Editing a minibinder against a MerR-like HTH DNA binding protein

Target, the MerR-like HTH DNA binding protein: MKQTTLPAEDDTFIRPAEAAKLVGVNVRTLARWEDSGRLTAHRTAGGKRRYRRGDIIALITAQPA

Starting binder, 85 residues: SNIENMSDEDFVFYVADRVQRVTRRMVRRGKSIRAIKRAARRLARRLVREHIPSEETANDLDDLFVDNIVRDAAAEELAEMAAAQ

Backbone model:
């Protein structure tokens, strides 16, 4: 089932702490998801980690409890 | 540890680790989740005062950030304790 959401908001990039709060998890869980290939981290020009909001939301909707 | 030299990104993960460790210890000592959240929030605020991160990073390390870590770490610790019985 394809969800119709606000696509522009899904293309925003958020900081690790923001992503962790959105999902409701320990921020270190995001690092584990990166390591397992379930989540892709992006880097700013300054090398800082960011996550695409749409990718985070997809993890919430696909994740068994 | 000299957290004043830590990057803001490393500091976020450092705070998460410290909160997780205090949470697990307090769970093992039988403390309530409310008491653990209170202690963990105080710890995070103290660490922010010591490191003096950017305003953006300080705002990221709020009570919601801390509470999520407490909830996850407490659940993990309780499960580990149950499995060890």
């Amino acid at each position: 089932m394809k969800q119709t959401t606000l696509p522009a908001e899904d293309d925003t990039f958020i900081r690790p702490a923001e992503a962790a709060k959105l999902v409701g998890v320990n921020v270190r869980t995001l690092a584990r998801w990166e390591d397992s290939g379930r989540l892709t981290a992006h880097r700013t020009a300054g090398g800082k980690r960011r996550y695409r909001r749409g990718d985070i939301i997809a993890l919430i909707t696909a994740q068994p409890a | 540890s000299n957290i004043e030299n830590m990057s803001d990104e490393d500091f976020v993960f450092y705070v998460a680790d410290r909160v997780q460790r205090v949470t697990r210890r307090m769970v093992r000592r039988g403390k309530s989740i409310r008491a653990i959240k209170r202690a963990a929030r105080r710890l995070a605020r103290r660490l922010v005062r010591e490191h003096i991160p950017s305003e953006e990073t300080a705002n990221d390390l709020d009570d919601l950030f801390v509470d999520n870590i407490v909830r996850d770490a407490a659940a993990e610790e309780l499960a580990e304790m149950a499995a060890a019985q």

All structures and binding outcomes here were computed, and none was measured.

The first trial, F65N, was classed as strongly affinity-reducing in the prediction. Binder Phe65, in helix 4, had rested against target Ala17, Lys21 and Val27, and with asparagine no reliable complex emerged. A small polar amide was probably a poor substitute for a ring covering these largely nonpolar surfaces.

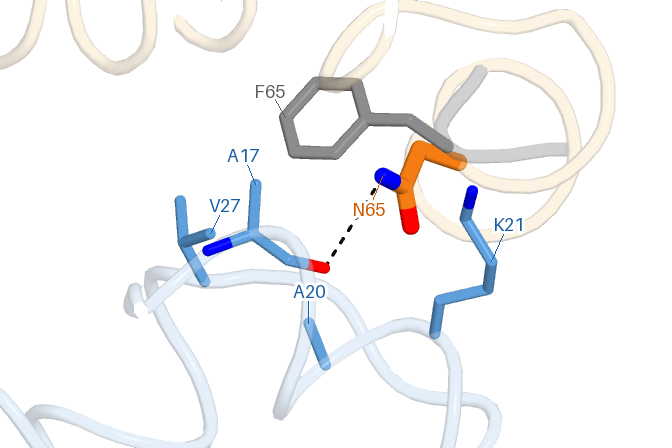
F65N with target Ala17, Ala20, Lys21 and Val27, showing the old side chain in gray, the new one in orange and target residues in blue. In every panel, a dashed line is a polar contact in that particular model; only those that persist from model to model count as bonds in the text.

With D62K, predicted binding suffered badly. Asp62, in the binder loop before helix 4, had lain against target Lys21 and formed a salt bridge with it. The variant could not be placed with confidence, plausibly because the edit turned an attraction into a repulsion between two lysines.

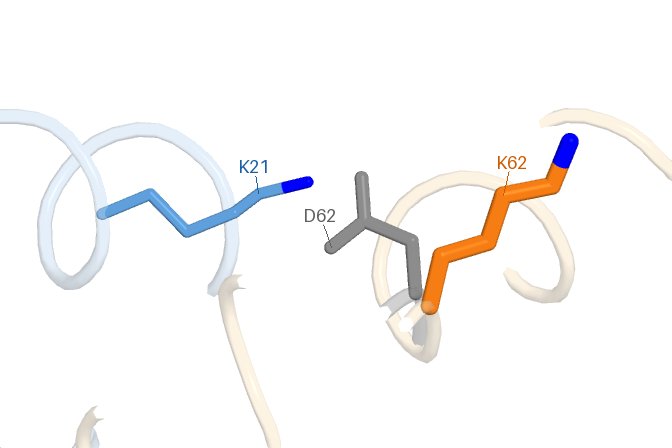
D62K laid onto the earlier design's pose, with target Lys21.

Modelled binding by the V12L, F13Y, D62E variant trailed far behind that of the best design so far, still the starting binder. In binder helix 1, Val12 had touched target Val27, and Phe13 both Val27 and Arg28. All three edits were conservative but added size, so crowding was possible, though the uncertain binding geometry could not be traced to any one.

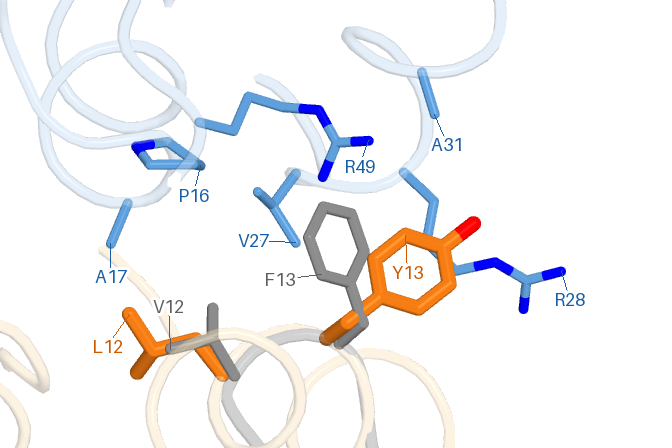
F13Y and V12L laid onto the earlier design's pose, with target residues including Val27 and Arg28.

D62Q was predicted to reduce affinity sharply. Glutamine could offer hydrogen bonds but no charge to pair with target Lys21, and no dependable complex resulted. This suggested that polarity alone was not enough in this binder loop.

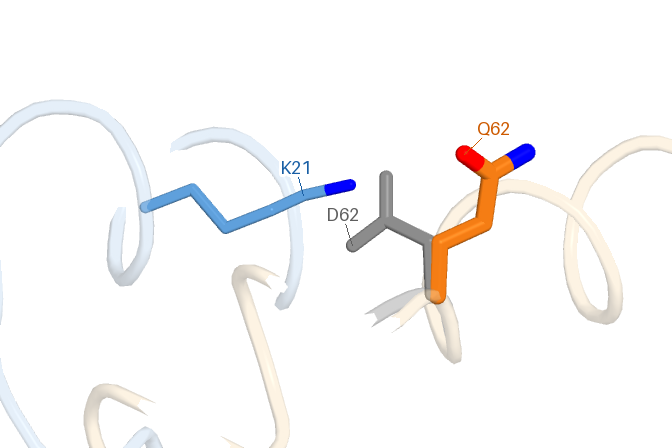
D62Q laid onto the earlier design's pose, with target Lys21.

For I52A, computed binding improved, and the variant became the best design so far. Neither isoleucine nor alanine at this binder loop position kept a lasting contact with the target, so the contacts did not explain the gain.

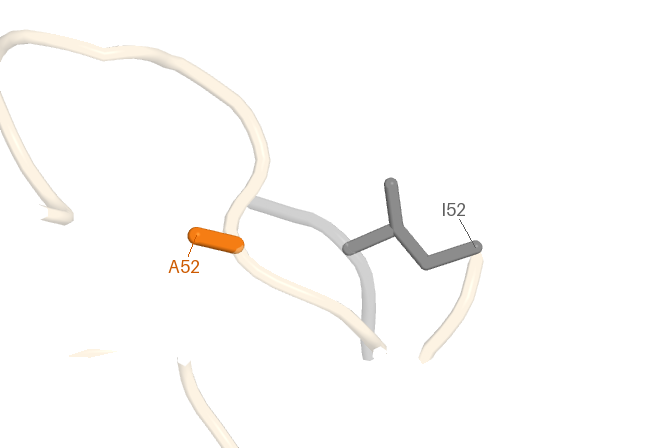
I52A, with no target residue close enough to be drawn.

Predicted binding by the D72E variant surpassed that of the best design so far, and the edit was kept alongside I52A. Asp72, in binder helix 4, had touched target Asn26 and hydrogen-bonded to its backbone. Glu72 still touched Asn26 but traded that bond for one to target Thr29 and a salt bridge with Arg32. The extra methylene apparently brought the carboxylate within reach of these partners.

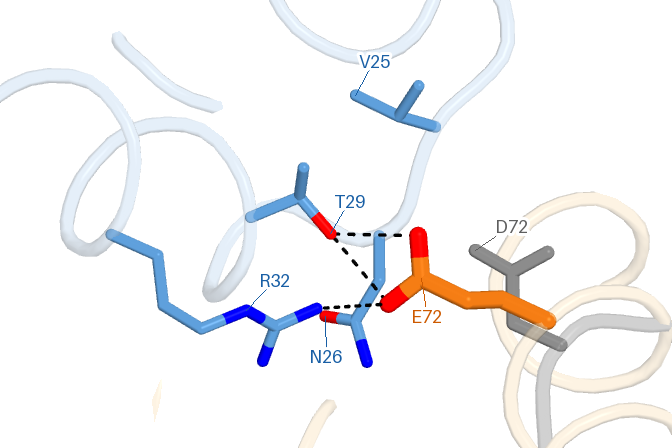
D72E with target Val25, Asn26, Thr29 and Arg32.

The combination I33R, N59R and R71N came out roughly affinity-neutral in the prediction and was not kept. Binder positions 33, in helix 2, and 71, in helix 4, had no persistent target contact before or after. Position 59, in helix 3, only grazed target Lys21 with either side chain, consistent with little change at the interface.

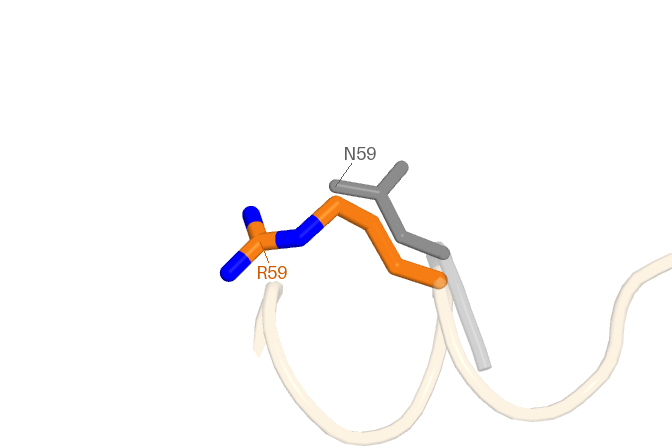
N59R, with no target residue close enough to be drawn.

With V12I, A16M and F65M together, modelled binding fell steeply. Binder Val12 and Phe65 had both contacted target Val27, while Ala16, in helix 1, had just brushed target Asn26 and Val27. No trustworthy complex formed. The new side chains were all hydrophobic, so shape may have been the problem, but their effects could not be separated.

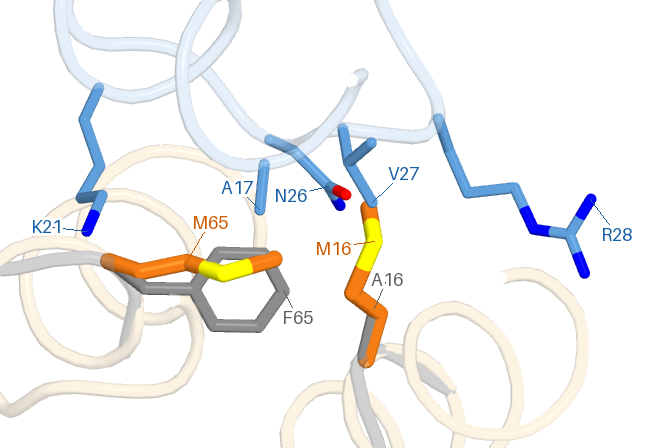
F65M and A16M laid onto the earlier design's pose, with target Ala17, Lys21, Asn26, Val27 and Arg28.

D62K was tried again, now alongside I52A and D72E, and its predicted binding fell far short of that of the best design so far. Binder Asp62 had still been paired with target Lys21, and reversing its charge again left the placement uncertain. The earlier gains did not compensate.

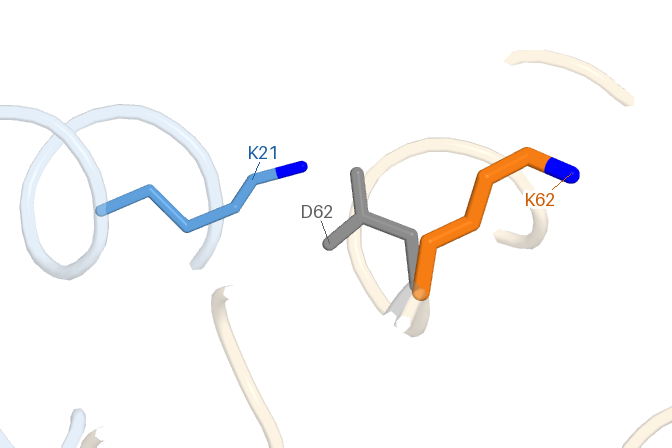
D62K laid onto the earlier design's pose, with target Lys21.

The D62N, N68G and I69L variant was computed to be strongly affinity-reducing, with no reliable bound arrangement. In binder helix 4, Asn68 had rested on target Gly24 and Val25, and Ile69 on Asn26. Losing the charge that paired with target Lys21 could have contributed, as could a helix-loosening glycine, but neither was isolated here.

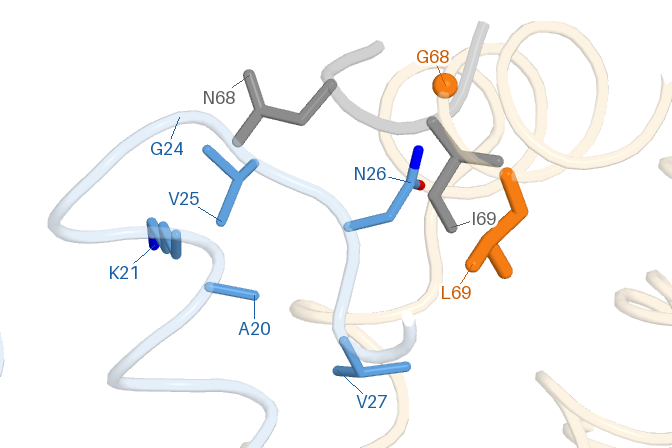
N68G and I69L with target residues including Gly24, Val25 and Asn26.

For S7D, N59R and I69V, predicted binding improved, and all three were carried forward. Ser7, in the binder loop before helix 1, had no regular partner, whereas Asp7 lay against target Lys48 and formed a salt bridge. Binder Arg59 only skimmed target Lys21, as asparagine had, and the smaller Val69 kept the contact with target Asn26. The new charge pair was a plausible source of the gain, though S7D was never tested alone.

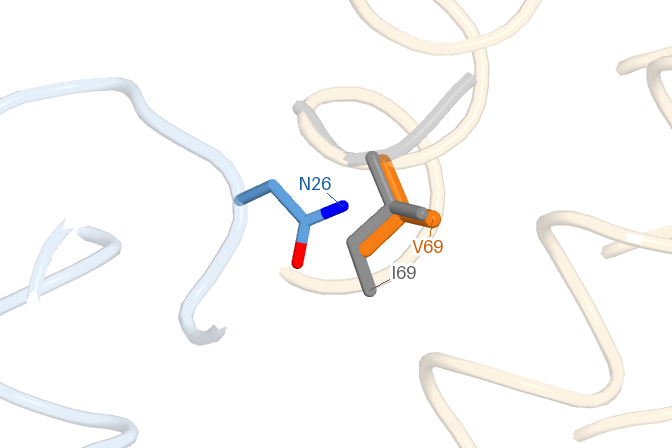
I69V with target Asn26.

Computed binding by the F13I, D17Q, D62E variant lagged far behind that of the best design so far, and its position on the target was unresolved. The edits removed the binder ring lying on target Val27 and Arg28, neutralised the helix 1 aspartate paired with Arg28, and lengthened the acid facing Lys21. Any of these could have been responsible.

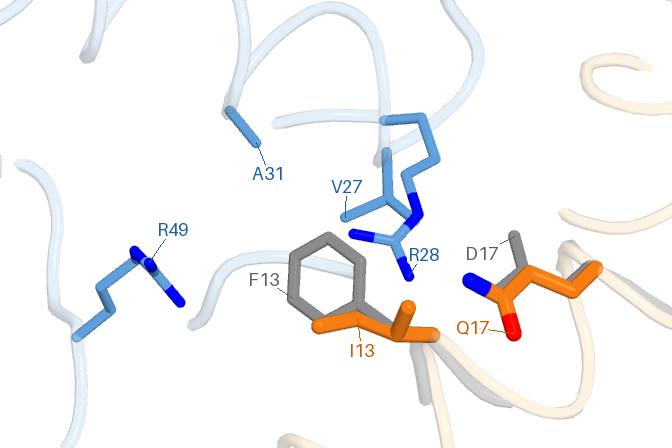
F13I and D17Q laid onto the earlier design's pose, with target Val27, Arg28, Ala31 and Arg49.

D60E was classed as about affinity-neutral in the prediction and was not adopted. Like Asp60, Glu60 in binder helix 3 formed a salt bridge with target Arg15, touched Ala17 and made a backbone hydrogen bond with Lys21. It also packed against Arg15 and no longer sat close to the like-charged target Glu18. Binder Asp8 gained a salt bridge and Thr57 a hydrogen bond to Arg15. These additions brought no clear benefit, and either acid seemed to serve.

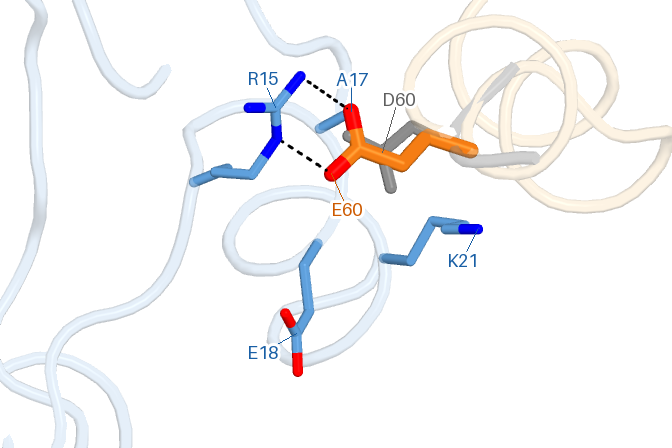
D60E with target Arg15, Ala17, Glu18 and Lys21.

With E9K, F13W and D17T, predicted binding suffered heavily, and no credible complex was obtained. Glu9, in binder helix 1, had held target Arg49 through packing, a salt bridge and a hydrogen bond to its backbone. Lysine there presumably met repulsion, but the variant also gave up the acid facing target Arg28 and put a bulkier ring by Val27, so the cause stayed open.

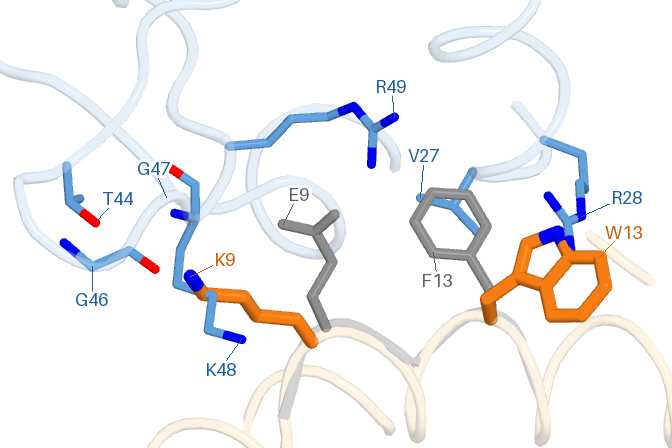
F13W and E9K laid onto the earlier design's pose, with target residues including Val27, Arg28, Lys48 and Arg49.

Modelled binding by the F65I variant was far weaker than that of the best design so far. Binder Ile65 still touched target Ala17 and Lys21 but no longer reached Val27, and binder Asp7 lost its packing and salt bridge with target Lys48. Together with F65N, this suggested that the site needed the span of the phenyl ring as well as its hydrophobicity.

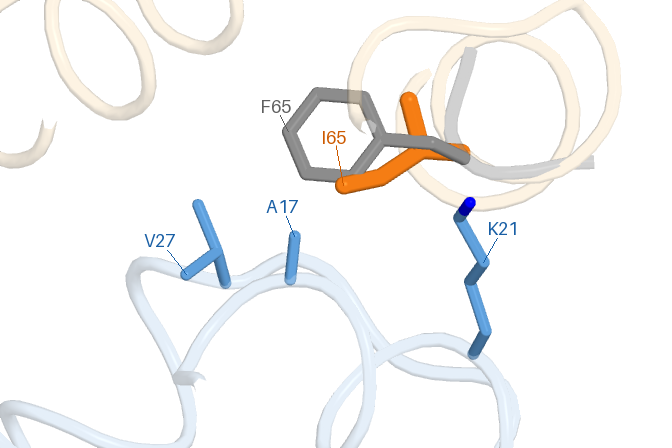
F65I with target Ala17, Lys21 and Val27.

The L64T, V69L and E72H variant was predicted to be strongly affinity-reducing. In binder helix 4, Thr64 still touched target Lys21 and Leu69 still touched Asn26. His72 rested on target Val25, giving up the glutamate's hydrogen bonds to Thr29 and the Asn26 backbone. Binder Asn68 lost Val25, and the salt bridge to target Lys48 passed from binder Asp7 to Asp8. The missing hydrogen bonds may have mattered, but no edit was tested separately.

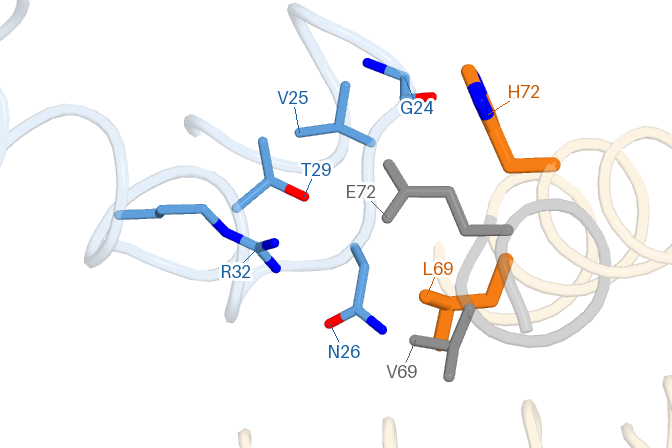
E72H and V69L with target Gly24, Val25, Asn26, Thr29 and Arg32.

For D62S, computed binding dropped sharply. Binder Ser62 made only glancing contact with target Lys21 and no salt bridge, and binder Asp7 stopped packing against target Lys48. As with glutamine, an uncharged polar group seemed unable to stand in for aspartate.

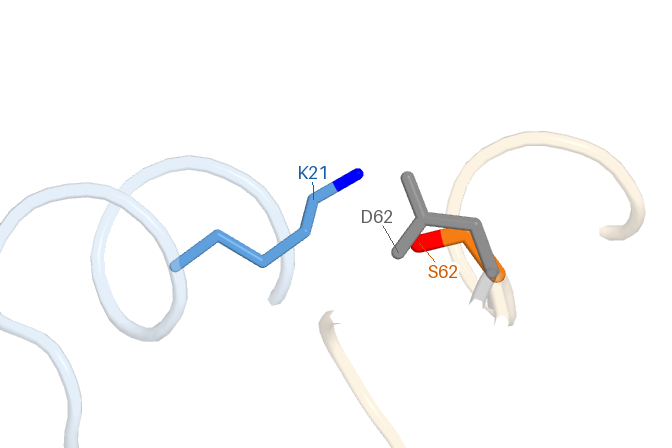
D62S with target Lys21.

The best design overall carried S7D, I52A, N59R, I69V and D72E. It had a confidently modelled interface and was predicted to bind far better than the starting binder.

Final binder: SNIENMDDEDFVFYVADRVQRVTRRMVRRGKSIRAIKRAARRLARRLVREHAPSEETARDLDDLFVDNVVREAAAEELAEMAAAQ

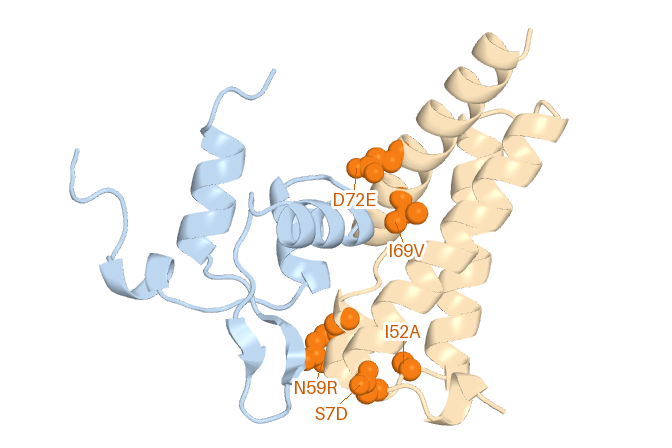
The whole final complex, with the target in pale blue, the binder in pale orange and the side chains that differ from the start as orange spheres.

For this target, the predictions favored a nonpolar centre surrounded by acids. Binder Phe65 covered target Ala17, Lys21 and Val27, with Val12 and Phe13 also meeting Val27, and Leu64, Asn68 and Val69 lining Lys21 and the Gly24 to Asn26 loop. Around them, binder Asp7 paired with target Lys48, Glu9 with Arg49, Asp17 with Arg28, Glu56 and Asp60 with Arg15, and Asp62 with Lys21. Glutamate was preferred to aspartate at binder position 72, where it reached target Thr29, although its Arg32 salt bridge did not persist in the final model. Position 60 accepted either acid, and alanine was favored at 52 for reasons the contacts did not reveal.

The predictions argued most clearly against replacing binder Phe65 with a smaller side chain, or Asp62 with a neutral or positive one. Glutamate at 62 and changes at binder positions 9, 12, 13 and 17 fared badly too, but only in combinations, so the case against each was less certain.